Mutating a minibinder against Parkin coregulated like

The target is Parkin coregulated like, with this sequence: MGKSELCLFHLFFVHLLCFPANGDQRTSSSVHRTTVQQSSSSSSTSSPETARKLHPRPSDKLNPKTINPFGEQSRAPSAFAAIYSKGGIPCRLVHGSVKHRLQWECPPENLPFDPLLITLAEGLRETRHPYTFVSKEGFRELLLVPGASEKAVPLLPRLIPVLKAALVHLDDEVFARGLNALVQLSVVVGPSLNDHLKHLLTSLSKRLRDKKFKEPITSALQQLEQHGGNGSLIIIKSKIPTYCSICC

The starting minibinder had this sequence: SRRLRRRLREFQNLYMQIFQAFERTERRYRASGGESPEDAMLLMMYRIMMRIVERIMRILRRMIAAQ

Predicted starting complex, target first:
């Protein structure tokens, strides 16, 4: 139990209090800010902006144009690593106060989703840092921008096969990231996902017998039902007849 | 309308923040072997919060579709 849990509960409560207020612009603008920064270094580092030549920060070797996409012992880079190293994903790793975060080259709401969202989804199958973080966090952050639904829905036919590849992957962490990305996508596109679920559900069904994933998959199915409604429930039960609806 | 779609986005963002906290807590709970009562309570709270937010989002989607 910590401050971040209490802040999230407070944010939740504030949104609930403001929900019935159709057309009330005062409350919606005050709660729009998401807290993405924790420490603010108010005093700017002065003059030595060019002092990177002697002591690069640890994240510098993880960022585009400086990262070795071959890794230490790799012979050929993955497609994602090659794209990242050449700046094809317009963000960089920066250190926050306690963890890495992404800094985008421009506001992510101004970025086209085609092909960037698909490229980030392809990166969900990566197993090496920083590719695992960049793909996971970049995918989530794009889905949070204004207009994400309108930009993501047209890409579903191309995005779903990429997510399927993560969900059939043998690496457990790849599967977990694919599962989380599927839930995040369902939040944004809602029932538009329903026509694409059948292909993904066979992969989830196969992993339900795995003790490690039974609970996470059941939770994900419940969330898919929540966002897809009755249309999704029909499809889920057709592929996983033992699934118990959240509405029961 | 533009205001209803803005409200929907706000609740979508809230849902994804709660989901992120849920996933972190679930991983921590599993790593403890299911022996953290605090994490078990947090997971229950996050599930309830996500259900409430999803219901609100569903209402907003219907209101948008009715226009």

All structures here are computer models of the target and binder together, and every binding outcome is a prediction drawn from them, not a measurement.

The first round tried E23R, and predicted affinity was lower. E23, in the binder's first helix, had rested against target N180. A longer side chain of opposite charge may have suited that spot poorly, but the variant could not be placed reliably, so its contacts are unknown.

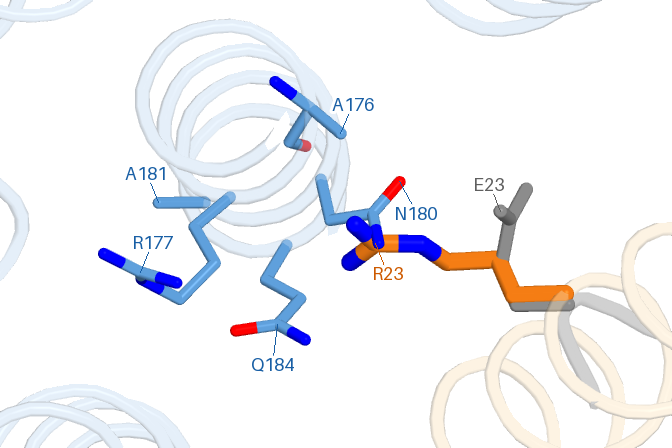
E23R overlaid on the earlier pose near target N180 and Q184, with the old side chain in gray, the new one in orange and target residues in blue. The close-ups each come from a single predicted structure, whose polar contacts are dashed; the text counts only contacts that most of the models share.

R5E with R47A ranked worse than the starting design, which remained the incumbent. Binder R5 had no lasting contact, while R47, in the second helix, formed a salt bridge with target E215. Alanine cannot supply that charge, though either mutation could explain the drop, and the model gave no dependable pose.

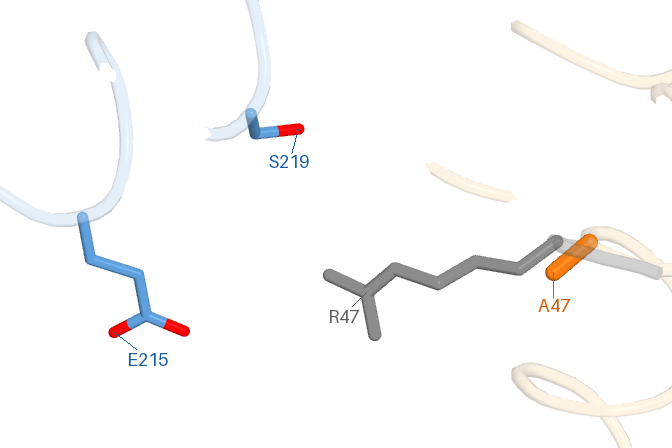
R47A beside target E215 and S219.

I59V with L60W was predicted to impair binding severely. In the second helix, binder L60 had packed against target F19, which I59 only grazed. Tryptophan may have been too bulky there, but the variant's placement was uncertain and the valine was never tested alone.

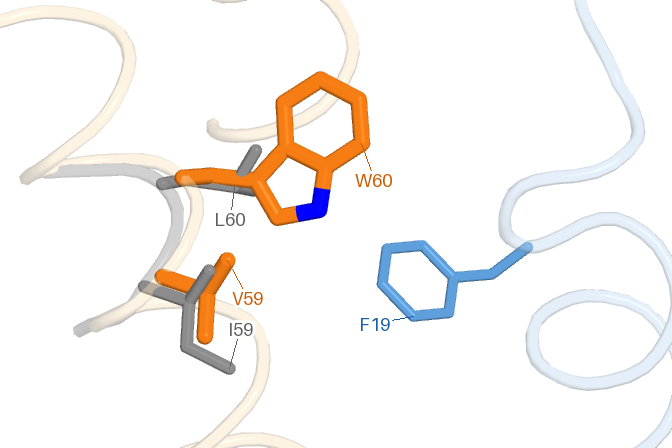
L60W and I59V beside target F19.

Q17F scored below the incumbent. Binder Q17 had only brushed target L8 and L11. An aromatic ring might seem a natural partner for leucines, yet no well-defined complex emerged, and the original contacts do not explain why.

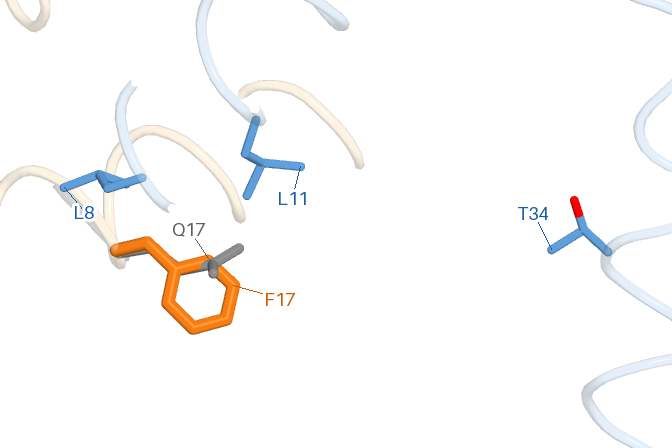
Q17F near target L8, L11 and T34.

E23Q with E54D was predicted to be damaging. The first mutation removed the charge next to target N180, and the second shortened a side chain that lay against target Q226 and H227. Both are conservative, but together they left the pose unresolved.

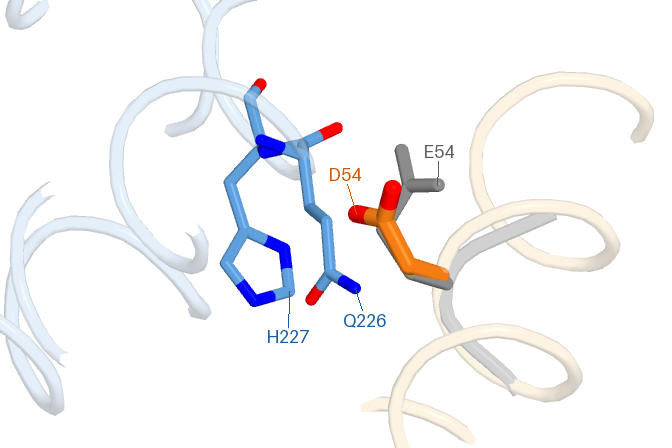
E54D overlaid on the earlier pose beside target Q226 and H227.

R5Y ranked worse. Binder R5 had no persistent partner on the target, and the tyrosine variant could not be positioned with confidence. The contacts offer no reason for this loss.

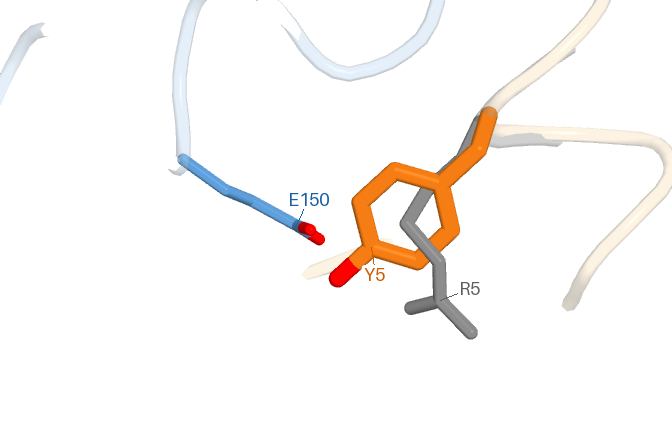
R5Y near target E150.

Y46H was predicted to improve binding and became the incumbent. In the second helix, Y46 had made only glancing contact with target E5 and L8, whereas the histidine hydrogen-bonded to E5. Its smaller ring probably placed a donor better for the carboxylate. Binder M49 also gained packing against target L8, although the salt bridge from binder R47 to target E215 disappeared.

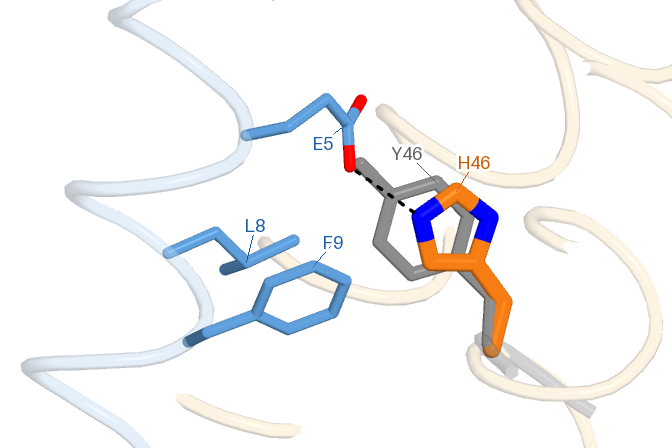
Y46H beside target E5, L8 and F9.

With L42M and R61H added to that design, predicted affinity was much lower. Binder L42 had packed against target E5 and F9, and R61 had hydrogen-bonded to the backbone of target V187. Methionine is more flexible than leucine and histidine lacks arginine's reach, so either might have contributed. No trustworthy pose was found.

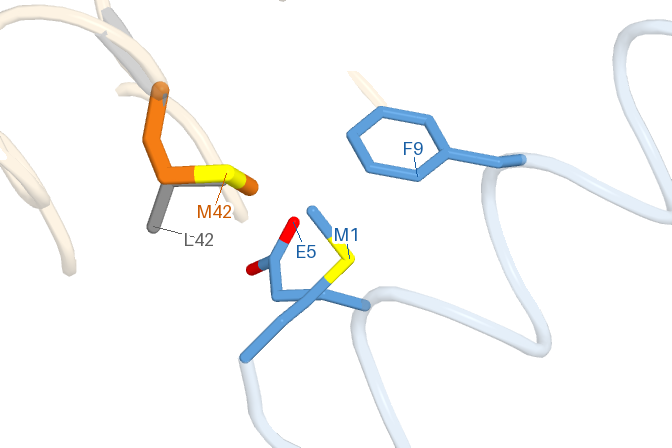
L42M overlaid on the earlier pose near target M1, E5 and F9.

F19M with R61E scored far below the incumbent. The ring of binder F19 had lain against target N180, V183, Q184 and Q223. Methionine gave up that broad, flat surface, and glutamate could not donate R61's hydrogen bond to the target backbone. With the pose uncertain, the two effects could not be separated.

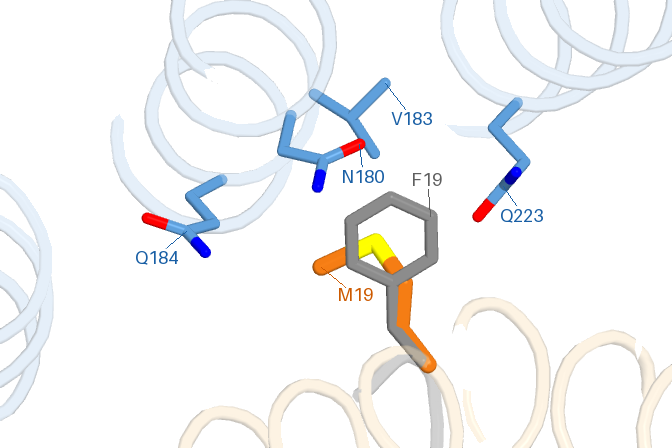
F19M overlaid on the earlier pose among target N180, V183, Q184 and Q223.

R7Y with F11M ranked worse. Binder R7 had skimmed target H15, C18 and F19, and the tyrosine packed against target P20. Binder F11 had packed against both H15 and F19 of the target, but the methionine kept only H15. Losing that aromatic pairing may have outweighed the new contact.

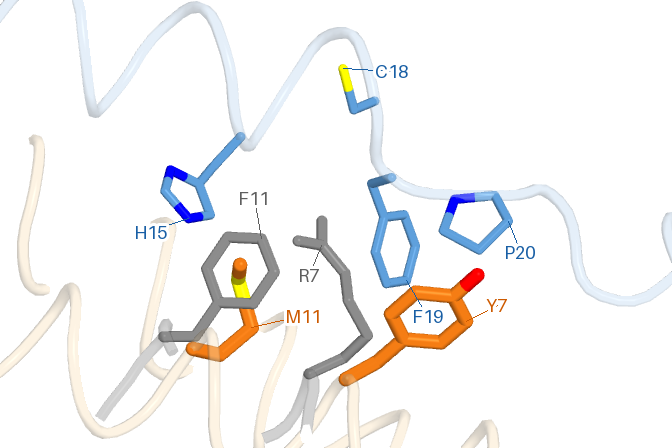
R7Y and F11M near target H15, C18, F19 and P20.

R7A with E38F was predicted to be strongly advantageous, and the incumbent now carried both alongside Y46H. Alanine gave up R7's marginal contacts, and phenylalanine gave up E38's hydrogen bond to the backbone of target M1. Neither new residue touched the target consistently, but the binder shifted.

In the new pose, binder L8 packed against target P146, Q12 hydrogen-bonded to the backbone of target L144, and Y15 hydrogen-bonded to target R140. Binder R9, Q12 and N13 lost their packing against target P146, V187 and L144, respectively. The gain probably came from this reseating, and neither mutation can be credited alone.

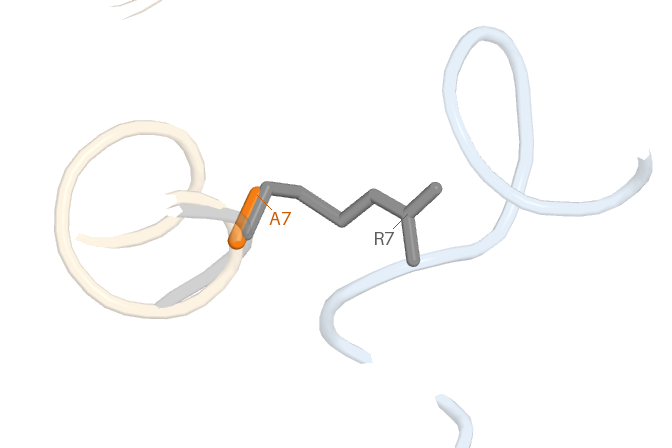
R7A with the old binder overlaid on the new pose, where no target residue is near enough to be drawn.

Q12Y with R47H was predicted to be highly damaging. Binder Q12 had supplied the hydrogen bond to the target L144 backbone, while R47 was again paired with target E215 and also hydrogen-bonded to and packed against S219. A bulky tyrosine and a short, mostly neutral histidine would probably struggle to reproduce those contacts, and no reliable complex was obtained.

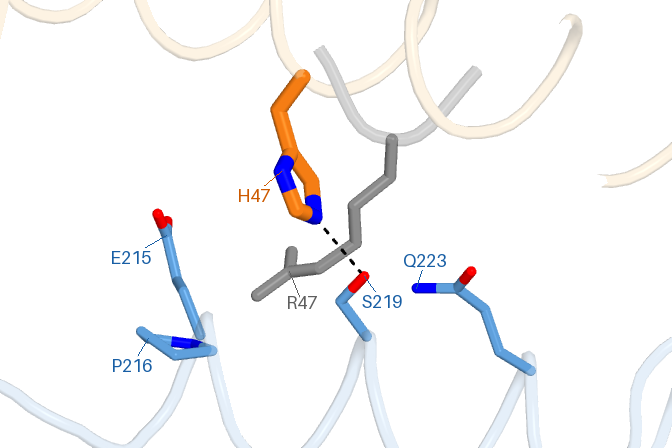
R47H near target E215, P216, S219 and Q223.

F19E ranked far worse. Binder F19 now packed against target R140, so a glutamate might have offered a salt bridge, but the variant had no clear pose. Together with the earlier round containing F19M, this suggests that the position benefits from a broad aromatic face.

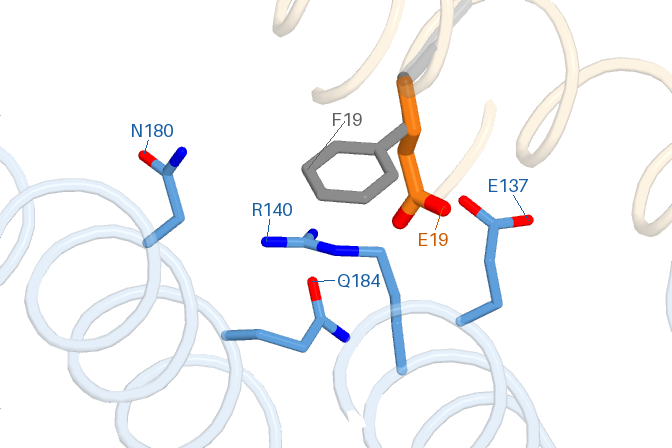
F19E overlaid on the earlier pose near target E137, R140, N180 and Q184.

Q20N lowered predicted affinity sharply. Binder Q20 had packed against and hydrogen-bonded to target E137, whereas asparagine, one methylene shorter, only brushed target R140. The pose moved, bringing binder F19 against target N180, E26 against target P216 and E54 into a hydrogen bond with target Q226. However, binder L8 left target P146 and Y15 lost its hold on target R140. Glutamine's reach apparently helped keep the first helix seated.

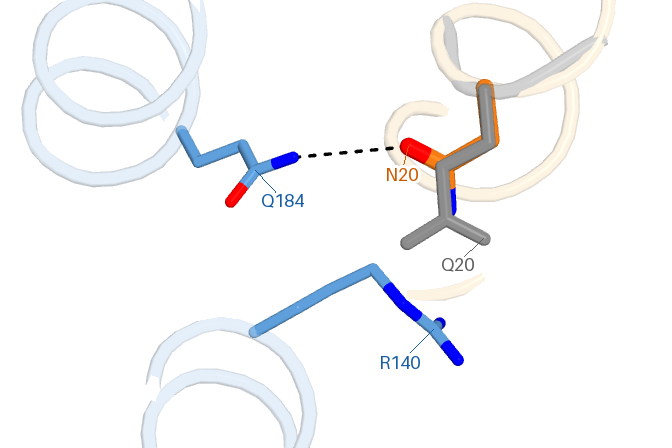
Q20N near target R140 and Q184, with the old binder overlaid on the new pose.

M16N was predicted to impair binding greatly. Binder M16 had stretched across target E137, R140, E141 and L144. Although most of those are charged, their carbon stems and the leucine offer a nonpolar surface that a short, polar asparagine probably could not cover. The variant's placement was ambiguous.

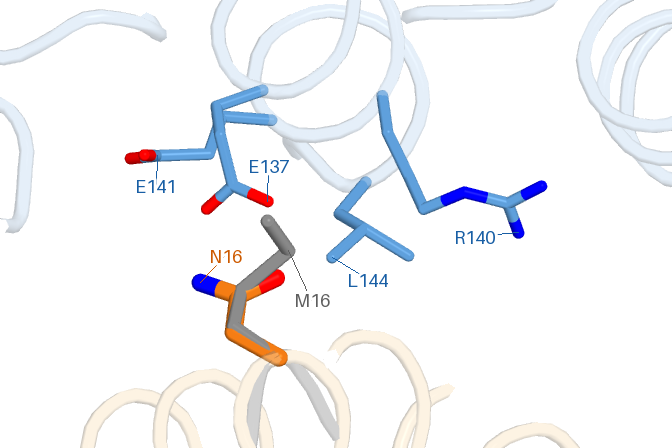
M16N overlaid on the earlier pose among target E137, R140, E141 and L144.

L14F with R61D scored far below the incumbent, with no credible pose. Binder L14 had nestled against target L11, F12 and H15, where a ring may have been too large. R61 had hydrogen-bonded to the backbone of target L144 and packed against P146, a role aspartate is poorly suited to fill. Every replacement of R61 fared badly, but each came with another mutation.

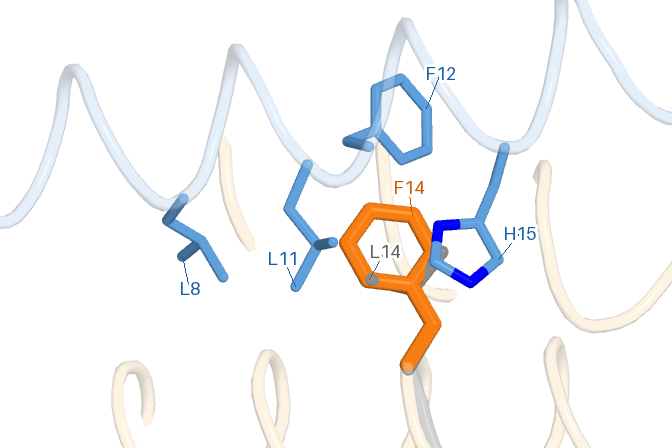
L14F overlaid on the earlier pose among target L8, L11, F12 and H15.

E10R ranked much worse. The old and new side chains both merely grazed target H15, so local contacts do not explain the result. Elsewhere, binder Y15 lost its hydrogen bond and packing with target R140, and M16 lost target E137, while binder F19 gained target N180. As with Q20N, the drop coincided with Y15 leaving R140.

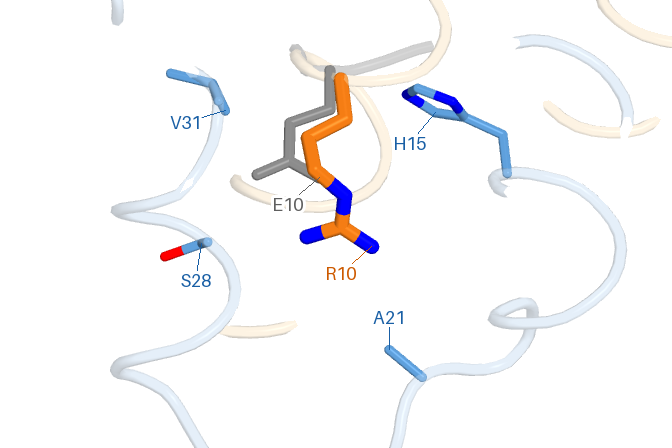
E10R near target H15, A21, S28 and V31, with the old binder overlaid on the new pose.

The best design overall carried R7A, E38F and Y46H, ranked far better than the start and had a confidently modeled interface. Its sequence was: SRRLRRALREFQNLYMQIFQAFERTERRYRASGGESPFDAMLLMMHRIMMRIVERIMRILRRMIAAQ

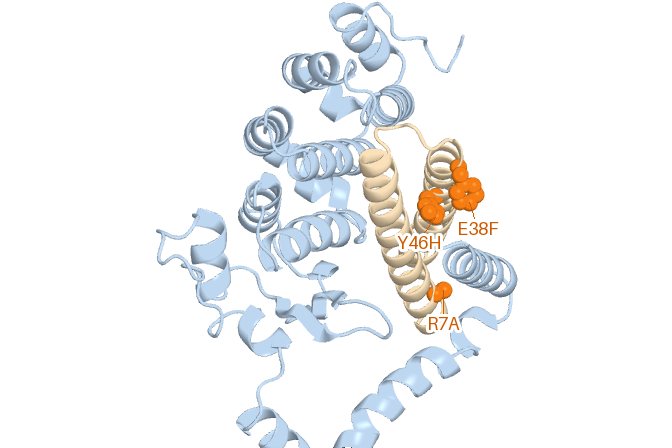
The final complex, with the target in pale blue, the binder in pale orange and the side chains that differ from the start as orange spheres.

For this target, the predictions favor nonpolar coverage of the helix running from its L8 to F19, supplied by binder F11, L14, I18, M45, M49, I52, V53, I56 and L60. Beside that patch, they favor histidine at binder position 46, hydrogen-bonding to target E5. Against the target's E137 to P146 stretch, they favor a long nonpolar M16, aromatic Y15 and F19 on target R140, and glutamines at 12 and 20 reaching the target L144 backbone and E137. The long, basic R47 and R61 also look worth keeping, though neither was mutated alone.

The predictions argue against shortening Q20, making M16 or F19 polar, reversing the charge at E10 or E23, and placing aromatics at 5 or 17. Extra bulk at 14 or 60 is suspect too, on evidence from paired mutations only. Finally, they favor A7 and F38 together despite their lack of steady target contacts, so peripheral changes are best judged by how the whole binder sits.